Antibody Variants Against a Bacterial DUF2442 Domain-Containing Protein

The surface this antibody covers is built mostly from the strands of its target, a bacterial DUF2442 domain-containing protein. Aromatic and aliphatic side chains lie there among arginines and a histidine, and a short helical segment presents a glutamate next to another arginine.

Target sequence: MATATFEVKTYEIKIARELNASSDGTKLKFPAYILCRGEGYHVVVYVLDDTSPVPANTFIPERKRGTIFVPRWQFEWFVDLLRNETPVYCYLNNDAPNWNALYTGQEPVGEHEL

Starting antibody Fv: VH: QVQLQESGPGLVKPSETLSLTCTVSGFSIIFWYWHWVRQAPGKGLEWLGVIYEFGIKAYNTPFTSRLTISVDTSKNQFSLKLSSVTAADTAVYYCAREGDLIFSHWGQGTLVTVSS VL: EIVLTQSPDFQSVTPKEKVTITCRASQSVSKYLHWYQQKPDQSPKLLIKHATTLESGIPSRFSGSGSGTDFTLTINSLEAEDAATYYCQQTLEYPVTFGQGTKLEIK

Co-folded model of the target and the binder:
């Protein structure tokens, strides 16, 4: 099991209706993404439209890279956190990637025990 | 069913820009990592660079000033531009997909000759 | 940059014999060392992934061993079709690097 936590130092938001992709023949539409970076790590929060299936999150420790796929209604939650809080942290887990998250305050309980 | 195919001019004049495109079928380029590798005639394999996440890149150090790798998600393609080429850039150019730290699929390769 | 050094550079081999090719990394690459076969005018073909795992469709006479810095590709009973150049590759760190290659020929 590999986990990591990093402080988000910068973020970039892209919003467009033209952001599309295919995954294994399944067409994904994501009107937005948020790229978060810090401590040599990054995570991309992909914001999917209402018609897209939700792919599994990932963490690749060797690349210091994670993904979080979220439905459209969670977009404003991530933006609000990044705009209004400091410090913001990212938690990544390669065995349980559904735990990948942005968070504030103190480290999550059990982060290194999972 | 994943297939990668390089395309572009096979002959480029010195000092000009080498431009190649890798077309991917059977898999979306939004996921995983997309690499360029080359092999000069009779020589070994040389990694040029990688692109992922619509624009996150890493280039091999000798190429940082001349190399641009880009992606077009609507066409499921990624591209290579190498500026100011010389005869030393004559090589077979391969595109490749990386997943789980493995180059799982390679294109057939395309020879680019730099000659007057 | 992680340098991979293969040995030997060239070997002429009799069919049915065992062939051993080594790859040494200048620093640990953990298990992220892969072996390729390349025939003239072809793209590299993955044989062994993650040091020891045989790729699907590759004959069982091929095997890989090692971890960290010292790795070995073994062909237990060489076939004529195995004449090719073999490369090791590390993917742990960018830049991705390859060994210089080992050319096998049939006597």
């Amino acid at each position: 099991m590999a986990t990591a936590t990093f402080e988000v130092k910068t973020y970039e938001i892209k919003i467009a209706r033209e952001l599309n992709a295919s995954s294994d023949g399944t067409k994904l539409k994501f009107p937005a993404y948020i790229l978060c970076r810090g401590e040599g790590y990054h995570v991309v929060v992909y914001v999917l439209d209402d018609t897209s299936p939700v792919p599994a999150n990932t963490f690749i420790p060797e690349r210091k890279r994670g993904t979080i796929f979220v439905p459209r209604w969670q977009f404003e939650w991530f933006v609000d956190l990044l705009r209004n809080e400091t410090p913001v942290y990212c938690y990544l887990n390669n065995d349980a990637p559904n735990w990948n998250a942005l968070y504030t305050g103190q480290e999550p309980v059990g982060e290194h025990e999972l | 069913q994943v297939q990668l195919q390089e395309s572009g001019p096979g002959l480029v004049k010195p000092s000009e820009t080498l431009s190649l495109t890798c077309t991917v079928s059977g898999f979306s380029i939004i996921f995983w990592y997309w690499h360029w590798v080359r092999q000069a005639p009779g020589k070994g394999l040389e990694w040029l660079g990688v692109i992922y996440e619509f624009g996150i890149k890493a280039y091999n150090t000798p190429f940082t000033s001349r190399l641009t790798i880009s992606v077009d998600t609507s066409k499921n393609q990624f591209s290579l531009k190498l500026s100011s080429v010389t005869a030393a850039d004559t090589a077979v150019y391969y595109c490749a997909r990386e997943g789980d730290l493995i180059f799982s699929h390679w294109g057939q390769g395309t020879l680019v000759t730099v000659s007057s | 940059e992680i340098v991979l050094t293969q040995s030997p550079d060239f070997q002429s081999v009799t069919p049915k014999e065992k062939v051993t090719i080594t790859c040494r990394a200048s620093q640990s690459v953990s298990k992220y060392l892969h072996w390729y076969q390349q025939k003239p005018d072809q793209s590299p073909k993955l044989l062994i992934k993650h040091a020891t795992t045989l790729e699907s469709g590759i004959p069982s006479r091929f095997s890989g061993s090692g971890s960290g810095t010292d790795f070995t590709l073994t062909i237990n009973s060489l076939e004529a079709e195995d004449a090719a150049t073999y490369y090791c590759q590390q993917t742990l760190e960018y830049p991705v690097t390859f060994g210089q290659g080992t050319k096998l020929e049939i006597k």

Numbering runs sequentially along each chain. At the start, the first two heavy-chain binding loops cover the strands, including target Tyr33, His42, Val44, Tyr46 and Arg65. The third heavy-chain loop and the light chain gather around target Glu62 and Arg63 on the helix.

All structures and binding outcomes here are computed, and none has been measured. Each variant is compared with the parent sequence, meaning the best design so far, and a mutation is carried forward only where stated.

Q: Which label fits light-chain Thr91Ala: beneficial, detrimental or neutral?

A: Detrimental, by prediction. This threonine, in the third light-chain loop, hydrogen bonds to target Arg63 through its backbone. Alanine has the same backbone, yet the variant cannot be placed reliably on the target, which suggests that the threonine side chain helps hold the loop in shape.

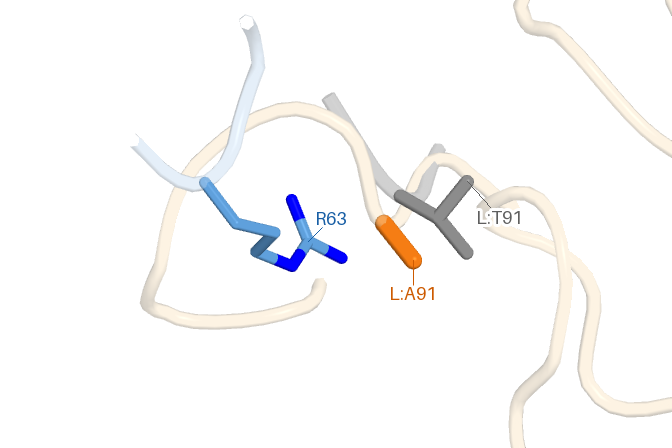
Light-chain Thr91Ala laid onto the parent's pose beside target Arg63, with the old side chain gray, the new one orange and the target blue. Dashes in these pictures mark polar contacts in a single prediction; the text follows the consensus of the predictions, so the two can differ.

Q: Say we engineer in light-chain Tyr94Trp. Gain, loss or no real change in binding?

A: A predicted gain, and this variant becomes the parent sequence. Tyrosine, also in the third loop, lies against target Arg63 and hydrogen bonds to it. Tryptophan keeps the contact without the bond, and its broader ring may suit arginine's flat, charged end.

The pose also shifts, so the benefit may be spread out. Heavy-chain Phe31 reaches target Tyr46, and heavy-chain Tyr52 gains hydrogen bonds to target His42 and Arg65. Meanwhile heavy-chain Ile30 leaves target Ala21 and Phe30, and heavy-chain Glu53 leaves target Val44.

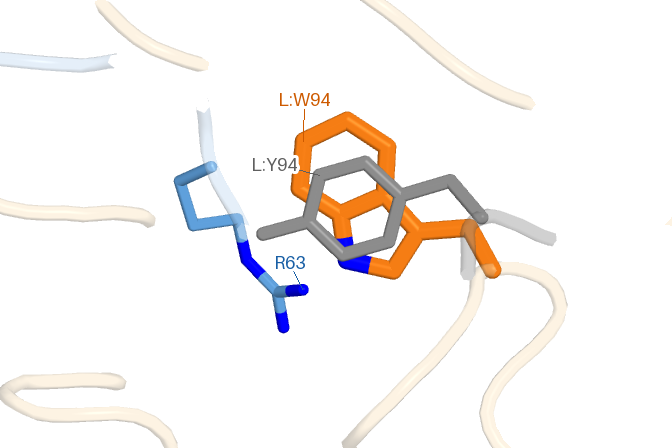
Light-chain Tyr94Trp beside target Arg63.

Q: What's the verdict on heavy-chain Gly55Ser?

A: Unfavourable, with much weaker predicted binding. This glycine in the second heavy-chain loop only grazes target Arg37, yet serine leaves no dependable bound structure. The loop may need a backbone turn that glycine adopts more easily than other residues.

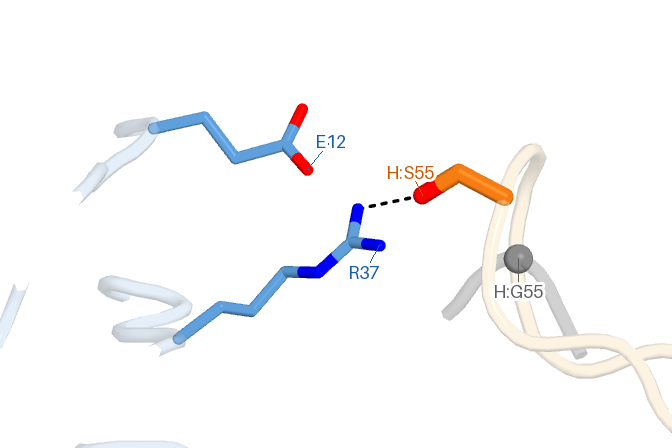
Heavy-chain Gly55Ser with target Glu12 and Arg37.

Q: Can anyone tell me whether light-chain Thr91Asp improves affinity?

A: No, predicted affinity drops sharply. An acid near target Arg63 sounds attractive, but the parent's bond there comes from the backbone, and the variant's placement is uncertain. Aspartate may disturb the loop that presents this bond.

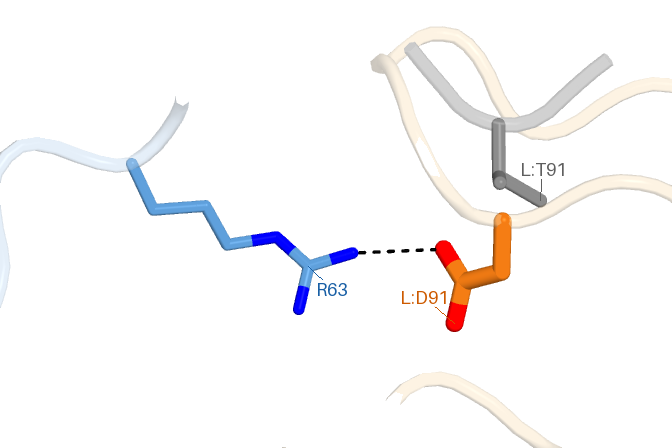
Light-chain Thr91Asp beside target Arg63.

Q: What happens to binding when the antibody carries heavy-chain Tyr52Lys?

A: It is expected to deteriorate greatly. This second-loop tyrosine rests against target His42 and Arg65 and hydrogen bonds to both. The lysine variant has no trustworthy pose, plausibly because it loses the ring and brings positive charge toward an arginine.

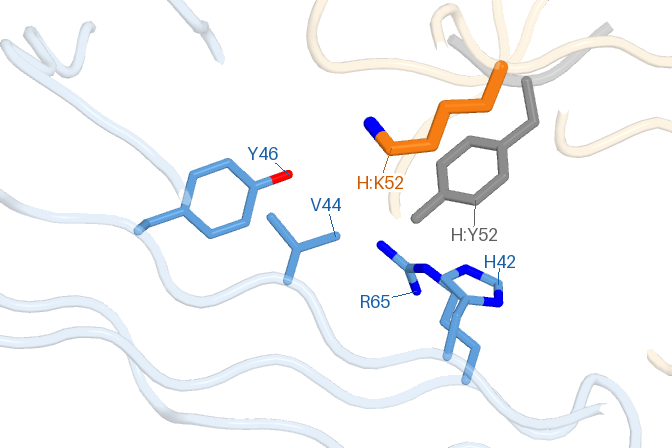
Heavy-chain Tyr52Lys among target His42, Val44, Tyr46 and Arg65.

Q: Does light-chain Leu92Ile give the target a stronger partner than the parent sequence?

A: No, an equivalent one in the model. Isoleucine keeps this third-loop position's backbone hydrogen bond to target Arg63 but gives up leucine's contact with target Glu62, while heavy-chain Leu101 picks up target Ile60. The exact side chain seems to matter little.

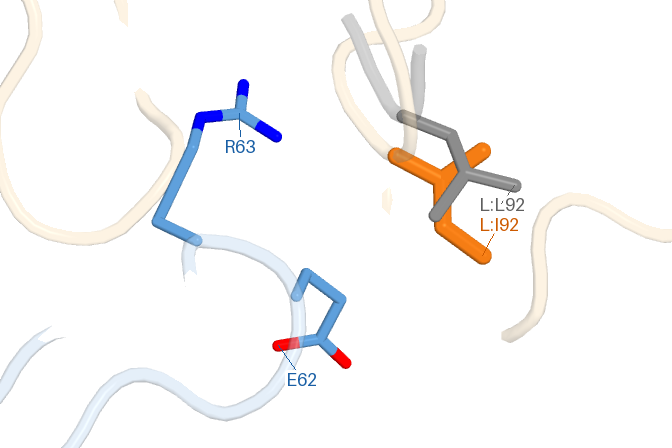
Light-chain Leu92Ile with target Glu62 and Arg63.

Q: Is heavy-chain Gly55Thr beneficial, detrimental or neutral?

A: Strongly detrimental, as computed. Glycine's faint touch on target Arg37 hardly explains this, and the variant yields no reliable complex to inspect. Threonine branches close to the backbone and, like serine, may resist the turn this loop needs.

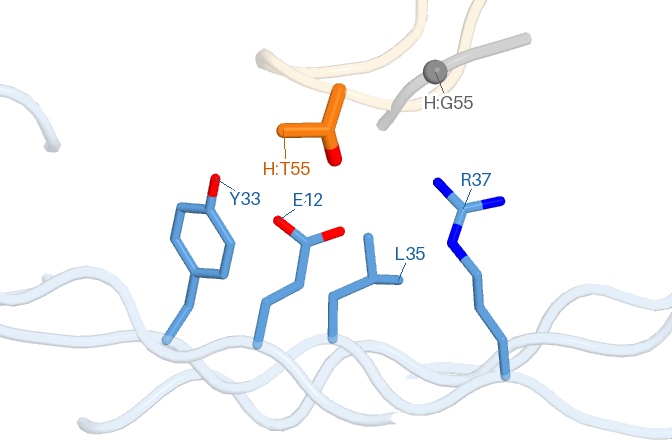
Heavy-chain Gly55Thr with target Glu12, Tyr33, Leu35 and Arg37.

Q: Suppose we introduce heavy-chain Tyr52Arg. Gain, loss or no real change?

A: A large predicted loss. Arginine can stack and donate hydrogen bonds, but no convincing arrangement emerges when it replaces tyrosine against target His42 and Arg65. Together with lysine, it suggests that this spot prefers a neutral ring to a long cation.

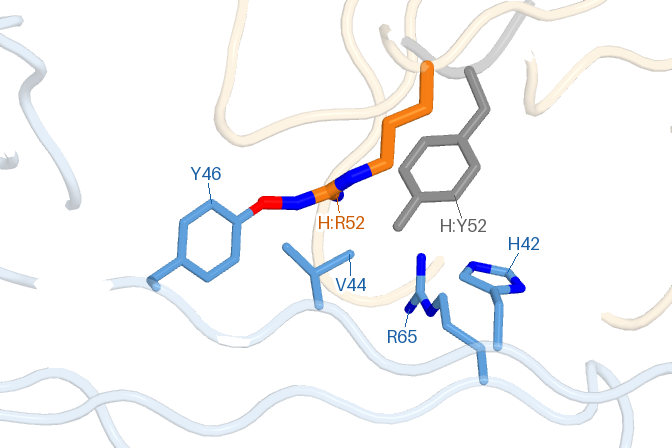
Heavy-chain Tyr52Arg among target His42, Val44, Tyr46 and Arg65.

Q: What's the verdict on heavy-chain Phe54Gln?

A: Unfavourable, with far weaker modelled binding. From the second loop, phenylalanine nestles against target Tyr33, Leu35, Val44 and Tyr46, while its backbone hydrogen bonds to target Arg37. With glutamine the docking becomes uncertain. A flexible, polar amide is probably poor cover for this hydrophobic patch.

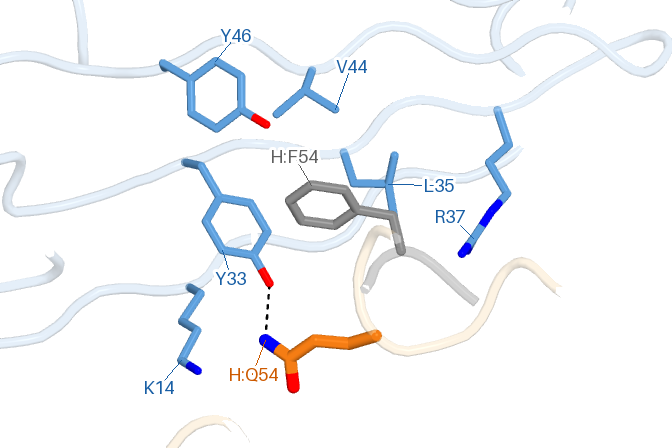
Heavy-chain Phe54Gln with target Tyr33, Leu35, Arg37, Val44 and Tyr46.

Q: Could you tell me whether heavy-chain Gly55Glu improves affinity?

A: No, computed affinity drops. Glutamate could in principle pair with target Arg37, which glycine merely brushes, but no credible pose supports that. The penalty is smaller than for serine or threonine, so losing glycine's flexibility is a likelier cause than bulk alone.

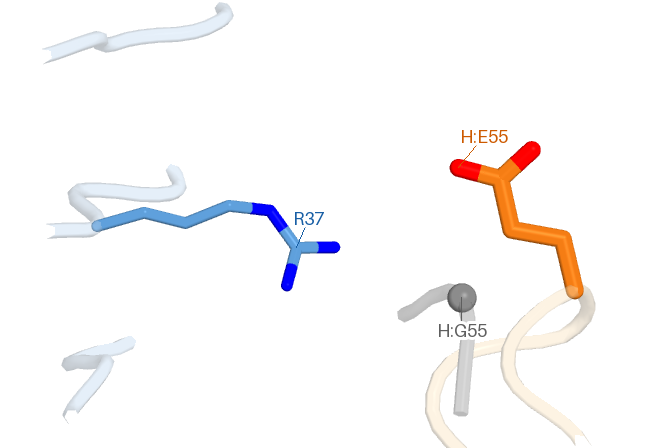
Heavy-chain Gly55Glu laid onto the parent's pose near target Arg37.

Q: What happens to binding with light-chain Trp94Glu?

A: It is predicted to deteriorate severely. Tryptophan lies against target Arg63, whereas the glutamate variant finds no settled position. That arginine apparently gains more from an aromatic face here than from an opposite charge.

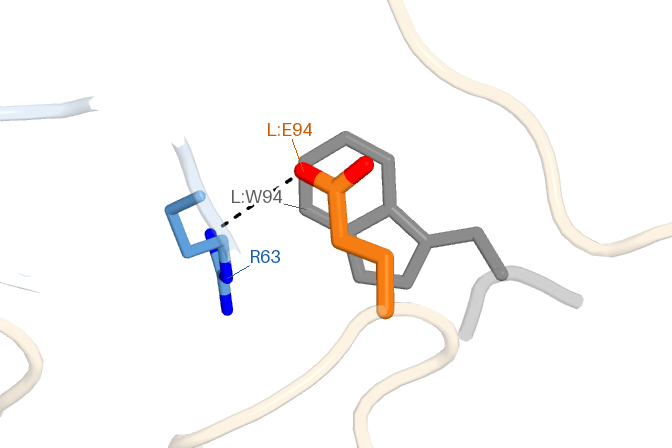
Light-chain Trp94Glu beside target Arg63.

Q: Would heavy-chain Tyr33Leu give the target a stronger partner than the parent sequence?

A: Yes, a stronger one by prediction, and it becomes the parent sequence. In the first heavy-chain loop, leucine touches target Arg63 and Arg65 just as tyrosine does. Elsewhere, heavy-chain Ile30 regains target Ala21 and Phe30, and heavy-chain Glu53 meets target His42. In exchange, heavy-chain Tyr52 loses its hydrogen bonds and heavy-chain Phe54 leaves target Leu35. The smaller side chain may let the loops settle better, though the contacts alone do not establish why.

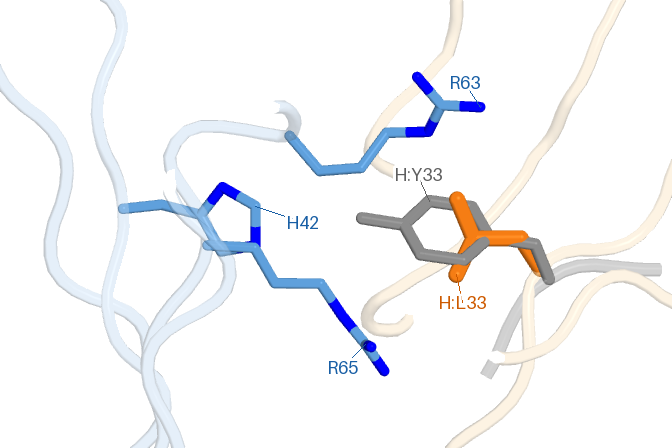
Heavy-chain Tyr33Leu with target His42, Arg63 and Arg65.

Q: Which label would you choose for heavy-chain Leu101Tyr: beneficial, detrimental or neutral?

A: Detrimental, by a wide predicted margin. Leucine, in the third heavy-chain loop, fits against target Glu62 and Arg63. The tyrosine variant cannot be positioned with confidence, perhaps because its long, rigid ring crowds the helix.

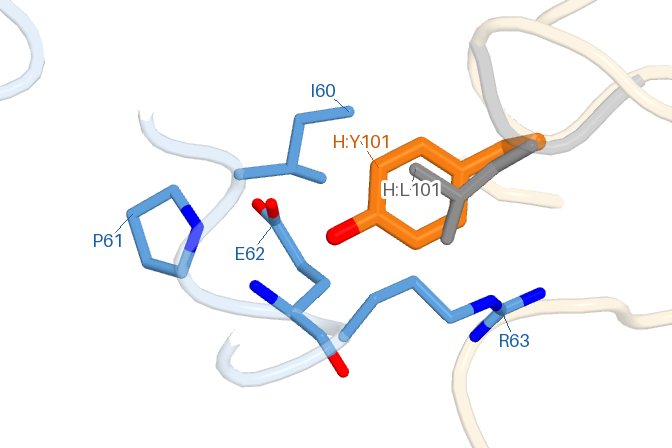
Heavy-chain Leu101Tyr laid onto the parent's pose by target Ile60, Pro61, Glu62 and Arg63.

Q: Say we build in heavy-chain Glu53Asp. Gain, loss or no real change?

A: A large predicted gain, making this the parent sequence. Both acids, in the second loop, form a salt bridge with target Arg65 and touch target His42 and Val44. Aspartate, one carbon shorter, adds a hydrogen bond to that histidine. Heavy-chain Phe54 also gains contact with target Val44, while heavy-chain Leu33 loses target Arg65. The shorter acid probably lets the loop sit more snugly while keeping its charge paired.

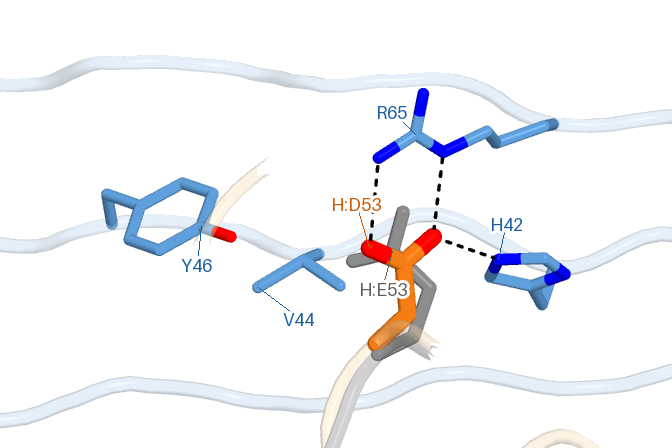
Heavy-chain Glu53Asp among target His42, Val44, Tyr46 and Arg65.

Q: What's the verdict on heavy-chain Ser28Thr?

A: Neutral, with modelled binding about unchanged. This first-loop serine touches target Ala21 and Ser22, and threonine keeps only the alanine contact. The lost contact seems to contribute little.

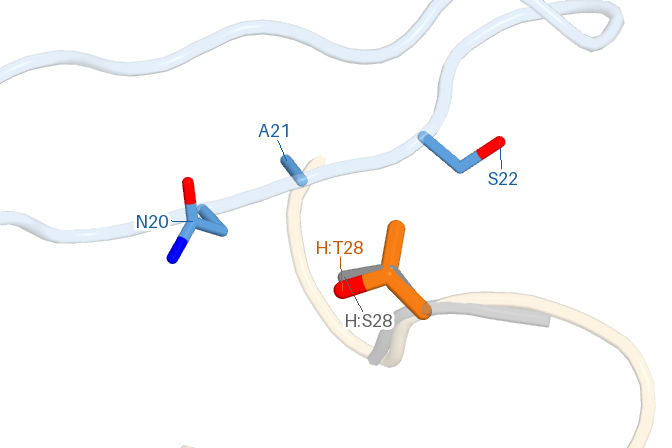
Heavy-chain Ser28Thr with target Asn20, Ala21 and Ser22.

Q: Who can tell me whether light-chain Leu92Asp improves affinity?

A: It does not, as predicted affinity holds about steady. Leucine's contact with target Glu62 and its backbone bond to target Arg63 both go, and aspartate puts a like charge near that glutamate. These changes look costly and do not explain the level result.

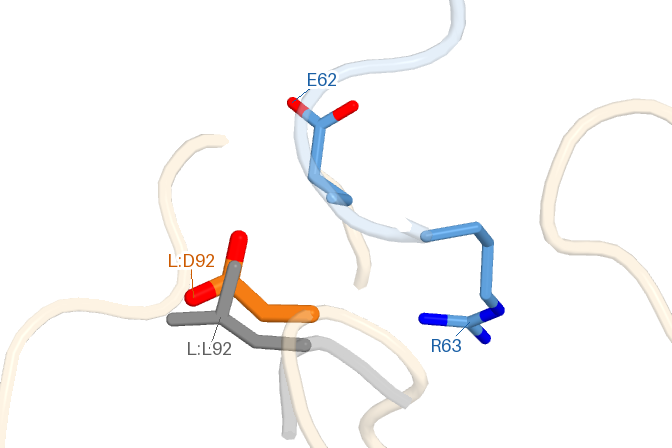
Light-chain Leu92Asp with target Glu62 and Arg63.

Q: What happens to binding when the antibody carries heavy-chain Leu101Ile?

A: It is expected to stay roughly level. Isoleucine keeps leucine's contact with target Glu62 and trades target Arg63 for target Ile60. An aliphatic side chain of the same size appears to fit where tyrosine does not.

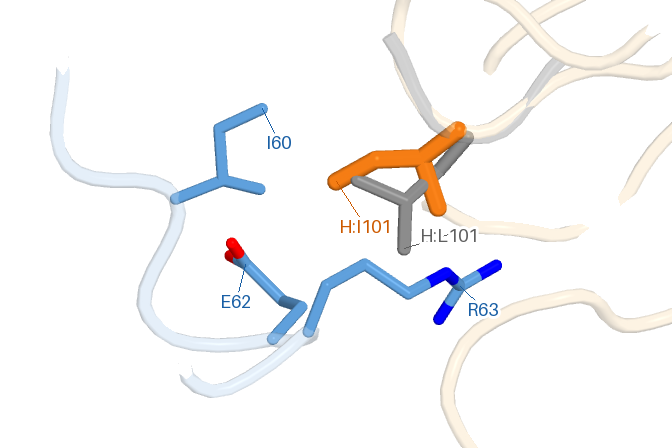
Heavy-chain Leu101Ile with target Ile60, Glu62 and Arg63.

Q: Does light-chain Thr91Asn give the target a stronger partner than the parent sequence?

A: No, a weaker one in the model. Asparagine retains the backbone hydrogen bond to target Arg63 and adds a side-chain bond, so the contacts do not account for the loss. As with alanine and aspartate, the loop may miss threonine's compact, branched shape.

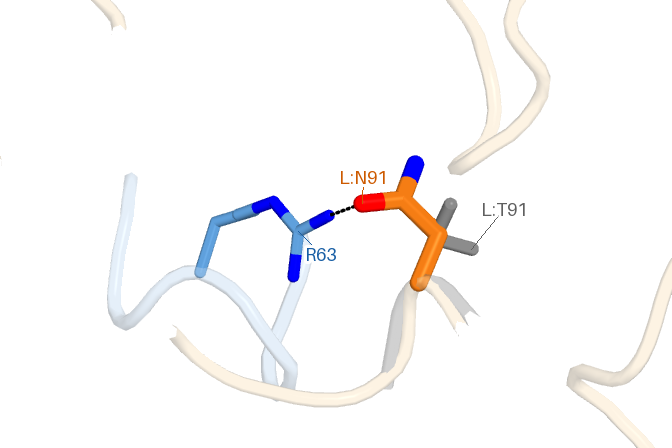
Light-chain Thr91Asn beside target Arg63.

The best design overall carries light-chain Tyr94Trp + heavy-chain Tyr33Leu + heavy-chain Glu53Asp. It is predicted to bind far better than the start, with a confidently modelled interface.

Final sequence: VH: QVQLQESGPGLVKPSETLSLTCTVSGFSIIFWLWHWVRQAPGKGLEWLGVIYDFGIKAYNTPFTSRLTISVDTSKNQFSLKLSSVTAADTAVYYCAREGDLIFSHWGQGTLVTVSS VL: EIVLTQSPDFQSVTPKEKVTITCRASQSVSKYLHWYQQKPDQSPKLLIKHATTLESGIPSRFSGSGSGTDFTLTINSLEAEDAATYYCQQTLEWPVTFGQGTKLEIK

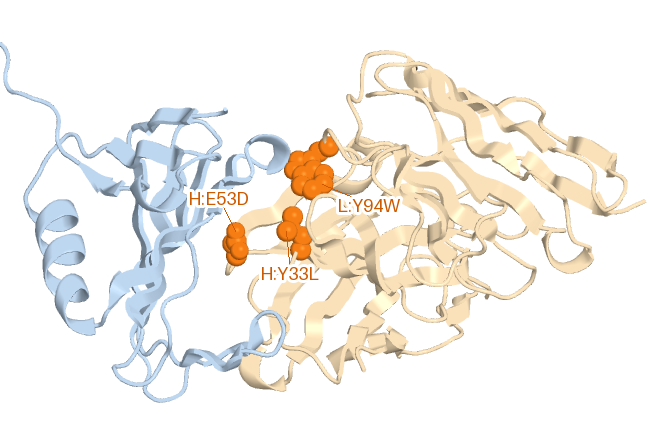
The final complex, with the target pale blue, the antibody pale orange and side chains that differ from the start as orange spheres.

What, then, does this target want? Over its strands, the predictions favour a second heavy-chain loop that combines rings with a short acid. Heavy-chain Tyr52 lies against target His42 and Arg65, heavy-chain Asp53 bonds to both, and heavy-chain Phe54 covers target Phe30, Tyr33, Val44 and Tyr46. Heavy-chain Gly55 probably permits the loop's shape. Heavy-chain Ile30, Phe31 and Ile56 extend the hydrophobic cover, though no variant tests them.

Around target Glu62 and Arg63, the predictions favour tryptophan at light-chain 94, threonine at light-chain 91, leucine at heavy-chain 33, and leucine or isoleucine at heavy-chain 101. Heavy-chain Glu98 forms a salt bridge with that arginine and light-chain Tyr32 hydrogen bonds to that glutamate, both likewise untested. Heavy-chain 28 and light-chain 92 tolerate the mutations tried.

The predictions argue against positive charge at heavy-chain 52, a polar replacement at heavy-chain 54, a side chain at heavy-chain 55 and a bulky ring at heavy-chain 101. They also disfavour acids at light-chain 91 and 94, so a nearby target arginine is not reason enough to add a negative charge.